# Fitting a helical minibinder to FlgN

The site on FlgN, a flagellar protein from Alteromonadaceae, poses a problem of mixed chemistry. Its helices present leucines, valines and isoleucines interspersed with charged and polar groups. A binder must cover the nonpolar surface without stranding those groups, which give up water when buried. Ours is a 66-residue minibinder that lays two helices against the site.

Target sequence: MTNAFEIVNQQMQQLEELSGLLSQELDAFTHRDPAKIIDIAESKVKTLTTITELDAQLSQLPNLSALKSEAKFSQLVEQCAVKLNELKTQNAVNERVIKTSLNNVTQLKQSLLSLKNANAMTYDKKGKAMTQTLGAGIKA

Starting binder: MSDDDDREALLAEFSRAVRRLRRLVARERGGGPSDDEEEFLEPKYKPYRLFNRLLMKLRKRWERIL

All structures and effects on binding here come from computed models of the complex, not from measurement. Each step makes one or more replacements in the template, meaning the best design so far, and is compared with it. Residues belong to the binder unless marked as the target's.

## 1. V25->Y, Y48->D and F51->L

This variant underperforms the starting design in silico. In the template, V25 touches target P34 and I38, Y48 hydrogen-bonds to target E25 and lies against I98, and F51 reaches target L18, L22 and L48. The variant has no reliable placement on FlgN. An aspartate near target E25 could be repelled, but any of the replacements may be responsible.

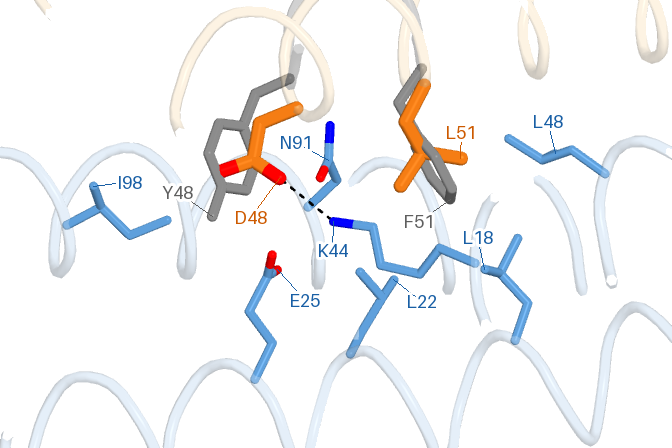
Y48->D and F51->L near target L22, E25, L48 and I98, with old side chains gray, new ones orange and target residues blue. Here and below, any dashes link polar atoms that lie close in one sampled model; a bond that most other predictions lack is treated as absent in the text.

## 2. L11->V

The shorter side chain underperforms in silico. L11 rests on target L48 and T49, whereas with valine the model cannot settle on a binding mode. Valine has less reach and suits a helix less well, and either could matter.

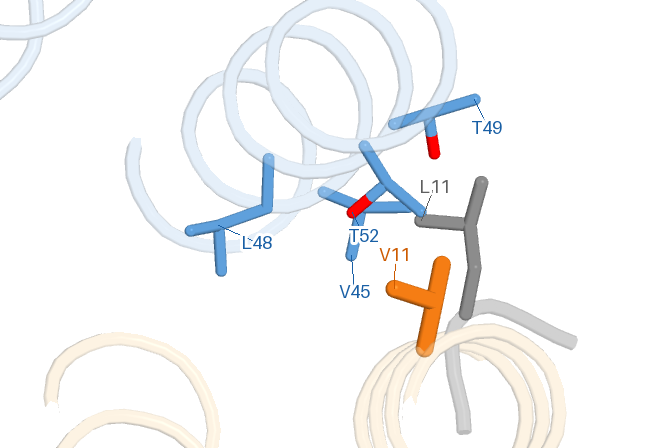
L11->V beside target L48 and T49.

## 3. G31->S, F51->L and I65->L

Together these outperform the template in silico by a wide margin. Loop position 31 makes no lasting contact with either side chain. L51 keeps target L48 and N91 but gives up the ring's contacts with target L18, L22 and K44. L65 still touches target L58 and L64, and trades target F73 for V77. Nearby, W62 gains target V8 and L58 while losing its hydrogen bond to target Q11.

The leucines may let the second helix seat better, though the credit cannot be divided. All three replacements enter the template.

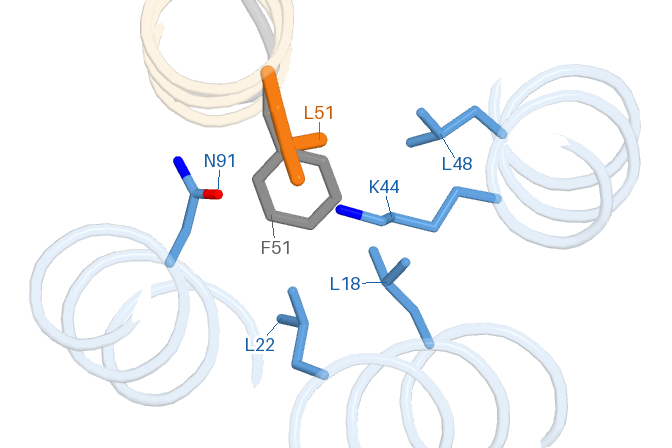
F51->L among target L18, L22, K44, L48 and N91.

## 4. R7->N and E8->Q

The pair underperforms in silico. R7 forms a salt bridge with target D55, whereas N7 offers only a hydrogen bond. Q8 grazes target T52, where E8 had no stable contact. A short, neutral amide may be a poor substitute for arginine's charge and long aliphatic stem.

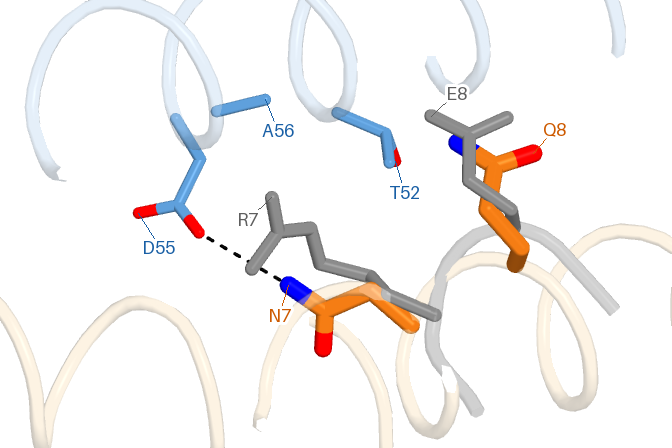
R7->N and E8->Q near target T52 and D55.

## 5. E8->Y, L41->A and L51->A

In silico, this combination underperforms badly. E8 has no steady partner, but L41 touches target L102 and L51 touches target L48 and N91. No dependable complex emerges for the variant. Trimming two leucines removes nonpolar surface, a plausible cause, although the tyrosine could also contribute.

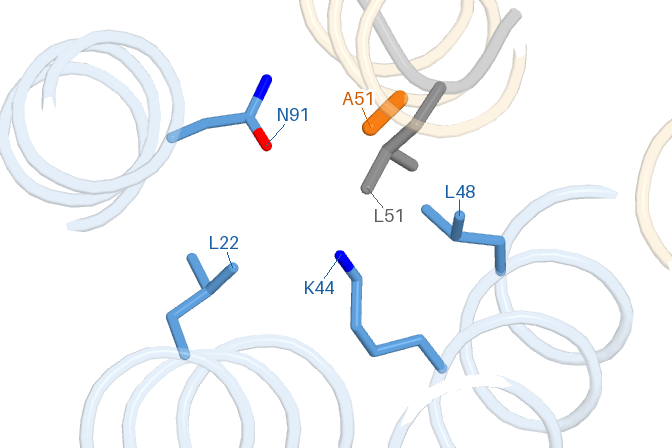
L51->A near target L48 and N91.

## 6. M56->E

Glutamate outperforms methionine in silico. M56 simply lies against target K88, while E56 keeps that contact and adds a salt bridge. Lysine has a nonpolar stem and a positive tip, and glutamate can meet both. The charge pair probably explains the gain, even though R59 now sits near the same lysine. E56 joins the template.

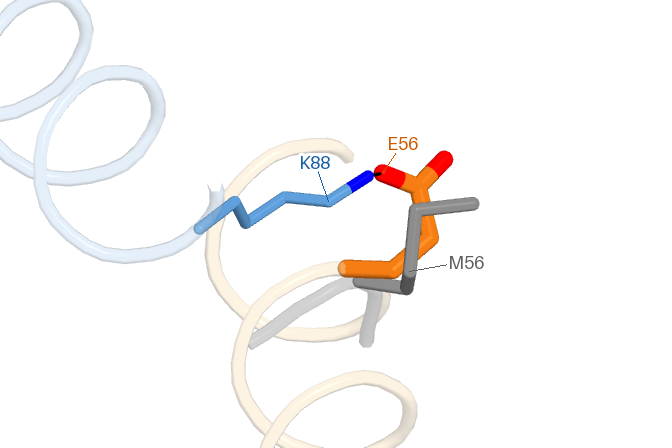
M56->E beside target K88.

## 7. V25->W

Tryptophan underperforms heavily in silico. V25 touches target I38, but W25 meets target R32, D33, P34 and I37, and the binder shifts. R7 loses its salt bridge to target D55, and L11 leaves target L48 and T49. The large ring seems to gain local contacts by displacing the rest of the helix.

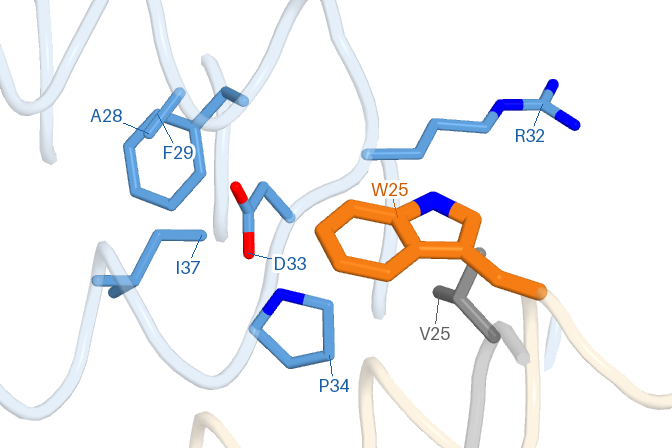
V25->W near target R32, D33, P34 and I37, with the old binder laid onto the new pose.

## 8. K44->S

Serine performs on a par with the template in silico. K44 lies against target L102, while S44 only brushes target I98 and L102. Meanwhile E37 picks up target T106 and K109. The lysine's contact appears minor or readily offset, and the template stays as it is.

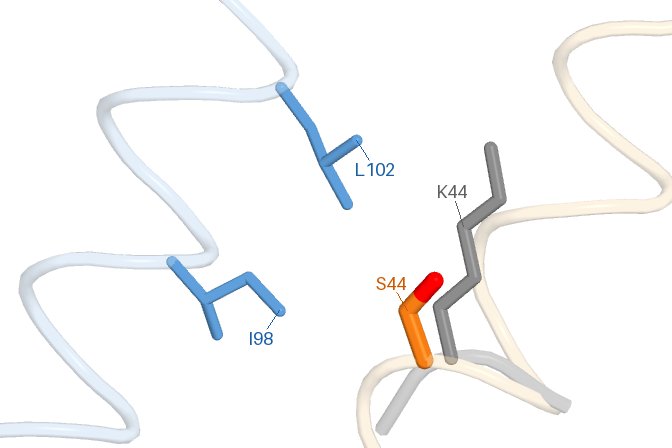
K44->S near target I98 and L102.

## 9. W62->M

The in silico result is essentially unchanged. W62 spans target V8, Q11, L58, V77, C80 and L84 and hydrogen-bonds to target D55. M62 holds target L58, V77 and C80 and adds A81. A flexible nonpolar chain apparently covers enough of this patch, but with no gain the template keeps tryptophan.

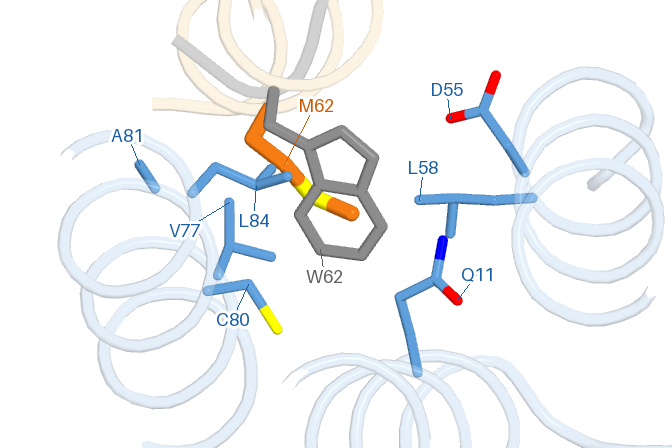
W62->M among target L58, V77, C80 and A81.

## 10. L21->M and K44->E

This pair underperforms in silico. M21 touches target I38 just as leucine does, while E44 loses the lysine's contact with target L102. Since serine is tolerated at 44, lost contact alone is an unconvincing explanation. The reversed charge or the more flexible methionine may be the cost.

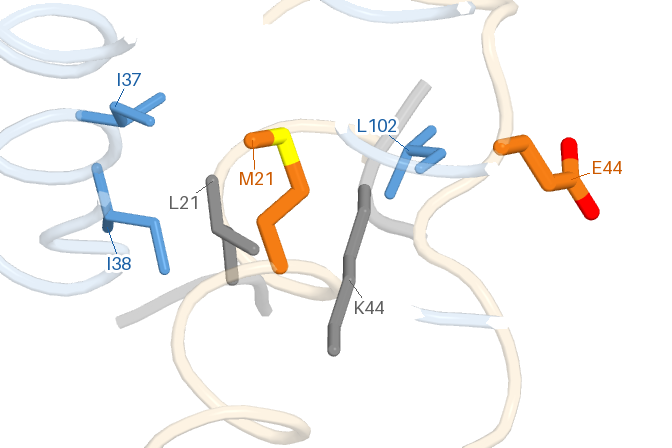
L21->M and K44->E with target I38 and L102.

## 11. L51->D and R64->Q

The variant underperforms by a large margin in silico. In the template, L51 meets target L48 and N91, and R64 has a hydrogen bond to target K68 involving the backbone. The variant's position on FlgN is uncertain. Burying a carboxylate against leucine is costly, so D51 is the likelier culprit, though it is not tested alone.

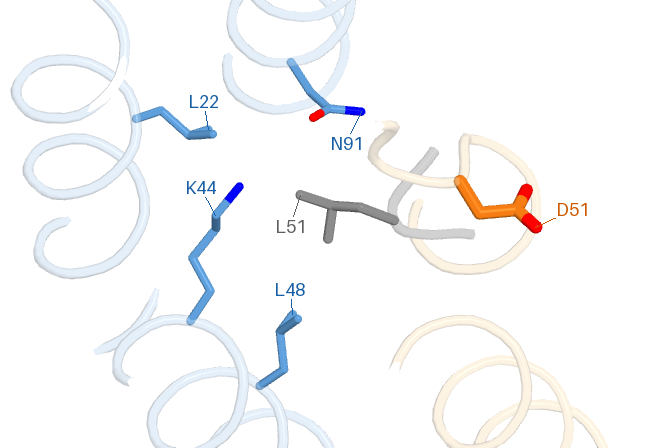
L51->D near target L22, K44, L48 and N91, with the variant laid onto the earlier design's pose.

## 12. L54->W

Here the variant falls far behind, underperforming in silico. L54 touches target L48, and W54 extends to target I51 and T52 as well. However, binder L58 loses target I51, and R61 no longer lies against target D55. The ring probably crowds its neighbors, a reminder that a residue can touch more and fit less well.

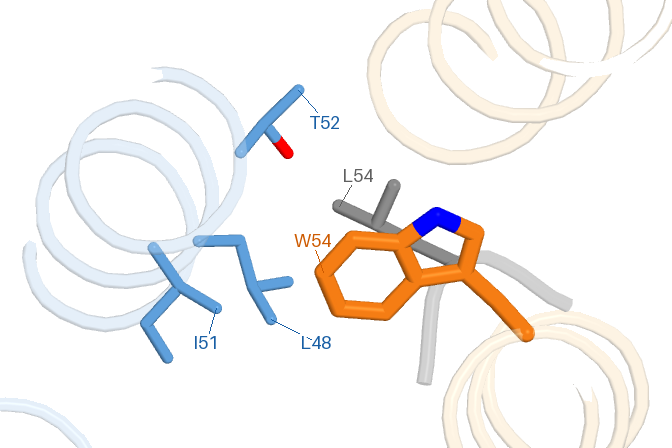
L54->W against target L48, I51 and T52.

## 13. L51->F, R64->K and L65->I

These replacements underperform sharply in silico. F51 regains target L18, L22 and K44, I65 returns to target F73 at the expense of V77, and K64 barely reaches target K68. L54 loses target L48, and W62 loses target V8. Two replacements here reverse step 3, which supports the leucine pair without separating its members or excluding an effect of K64.

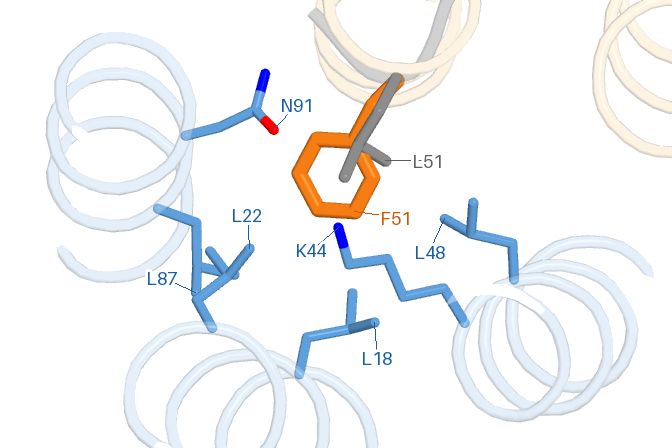
L51->F among target L18, L22, K44, L48 and N91.

## 14. R22->A and V25->R

Moving the arginine underperforms in silico. R22 lies on target I38 and forms a salt bridge with target E42, while A22 scarcely touches either. R25 keeps valine's contact with target I38 but makes no new charge pair. The lost bridge is a reasonable suspect.

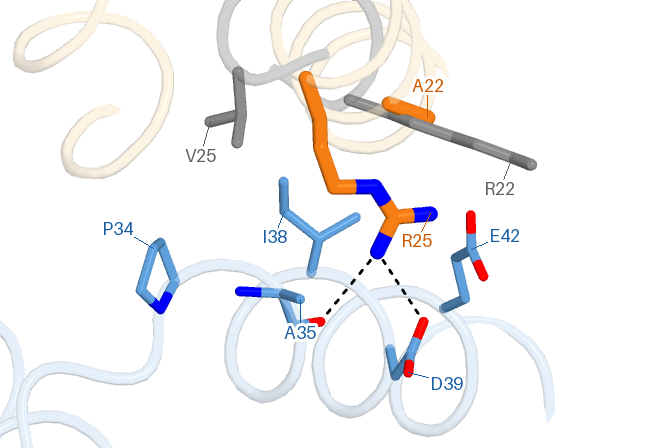
R22->A and V25->R near target I38 and E42.

## 15. R7->I and E8->Q

This pair outperforms the template in silico. I7 gives up the salt bridge to target D55 and settles against target T52, which Q8 touches lightly. R61 still pairs with target D55. Step 4 also has Q8, so the contrast points to position 7, although the templates differ at 56. Nonpolar contact with threonine may be worth more than a second arginine at the aspartate. Both replacements are carried forward.

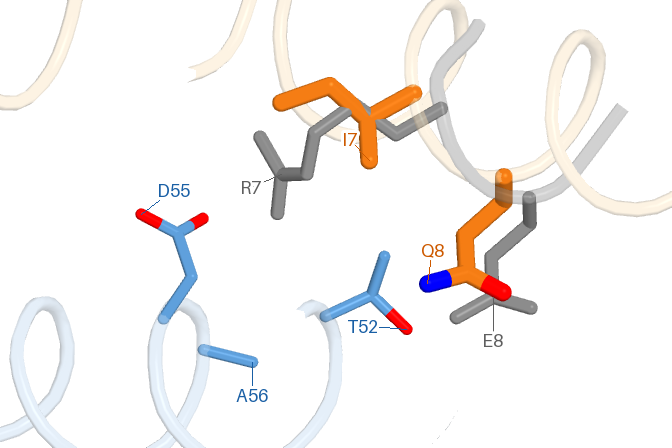
R7->I and E8->Q near target T52 and D55.

## 16. L66->Q

Glutamine matches the template in silico. The terminal L66 only skims target S74, V77 and E78, while Q66 rests on target E78. This position seems too peripheral to matter much, and leucine stays.

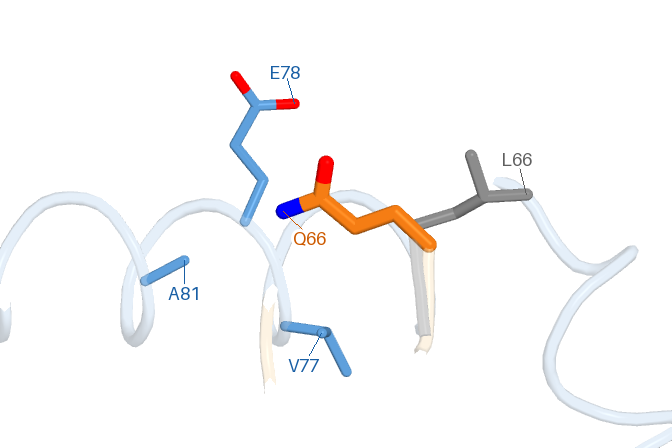
L66->Q near target V77 and E78.

## 17. Y48->S and W62->I

The variant comes out about level in silico. S48 retains the backbone hydrogen bond with target N91 and contact with target E95, but loses target E25, N94 and I98. I62 covers a smaller patch than tryptophan, at target C80, A81 and L84. Binder L58 and R61 gain contacts that may compensate, though it is not clear why losing both rings costs so little. The template is retained.

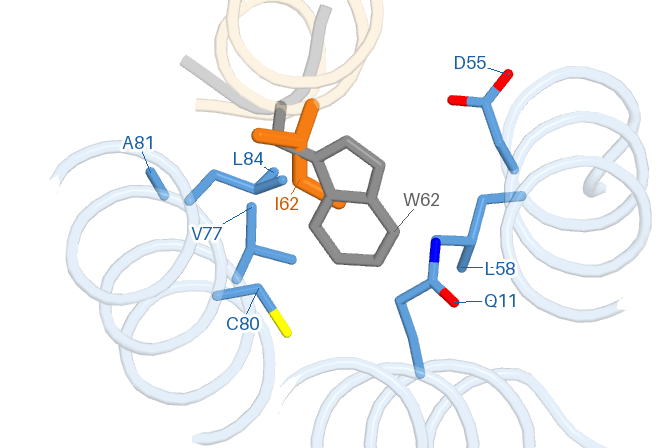
W62->I near target C80, A81 and L84.

## 18. S34->I, R59->S and L66->Q

These make no appreciable difference in silico. Position 34 stays clear of the target, and Q66 again meets target E78. R59 touches target L84 and N85 but lies near the like charge of target K88, whereas S59 hydrogen-bonds to target N85. Lost packing and relieved repulsion may cancel, and none of the three is kept.

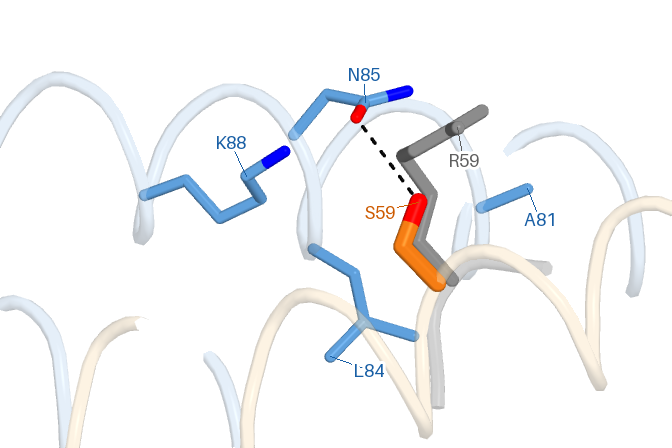
R59->S near target L84, N85 and K88.

## 19. R61->W and L65->F

The two aromatic replacements underperform in silico. W61 lies on target D55 and S59 but cannot reproduce arginine's salt bridge. F65 keeps target L58 and L64 and loses V77. With R7 already gone, target D55 is left without a charge partner, which may explain part of the decline.

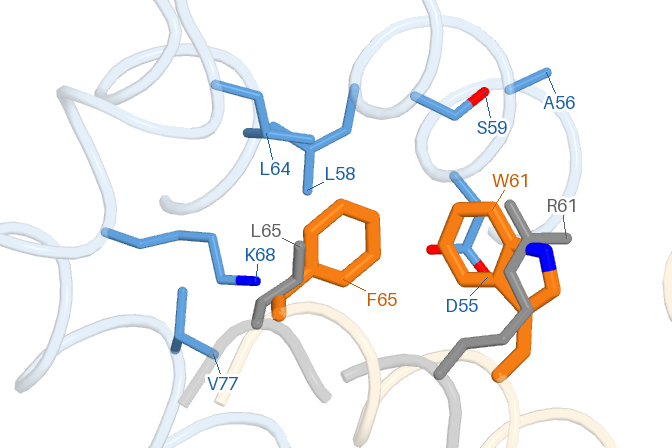
R61->W and L65->F near target D55, L58, S59, L64 and V77.

## The resulting design

The best design is the template from step 15, carrying R7->I, E8->Q, G31->S, F51->L, M56->E and I65->L. It far outperforms the start in silico, and its interface is predicted with confidence.

Final binder: MSDDDDIQALLAEFSRAVRRLRRLVARERGSGPSDDEEEFLEPKYKPYRLLNRLLEKLRKRWERLL

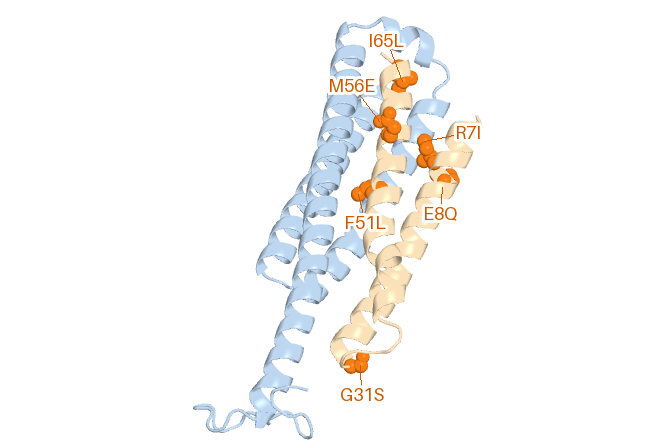
The final complex, with the target pale blue, the binder pale orange and side chains that differ from the start as orange spheres.

## What the predictions favor

The models favor a nonpolar core of well-fitted side chains. On the first helix, I7, L11, F14, V18, L21 and V25 follow the target from T52 to I38. On the second, leucines at 51 and 54 meet target L48, and L65 meets target L58, L64 and V77. Position 62 accepts tryptophan or methionine, and also isoleucine alongside S48. Positions 44 and 66 tolerate serine and glutamine, respectively.

Around this core, the predictions favor complementary charges: E56 at target K88, R22 at target E42 and R61 at target D55. Only the first is tested on its own.

They disfavor tryptophan at 25 or 54 and valine at 11. Less certainly, because other replacements accompany them, they disfavor asparagine at 7, acids at 44 or 48, and alanine, aspartate or phenylalanine at 51. On this surface, predicted binding depends more on how well a side chain fits than on how much it touches.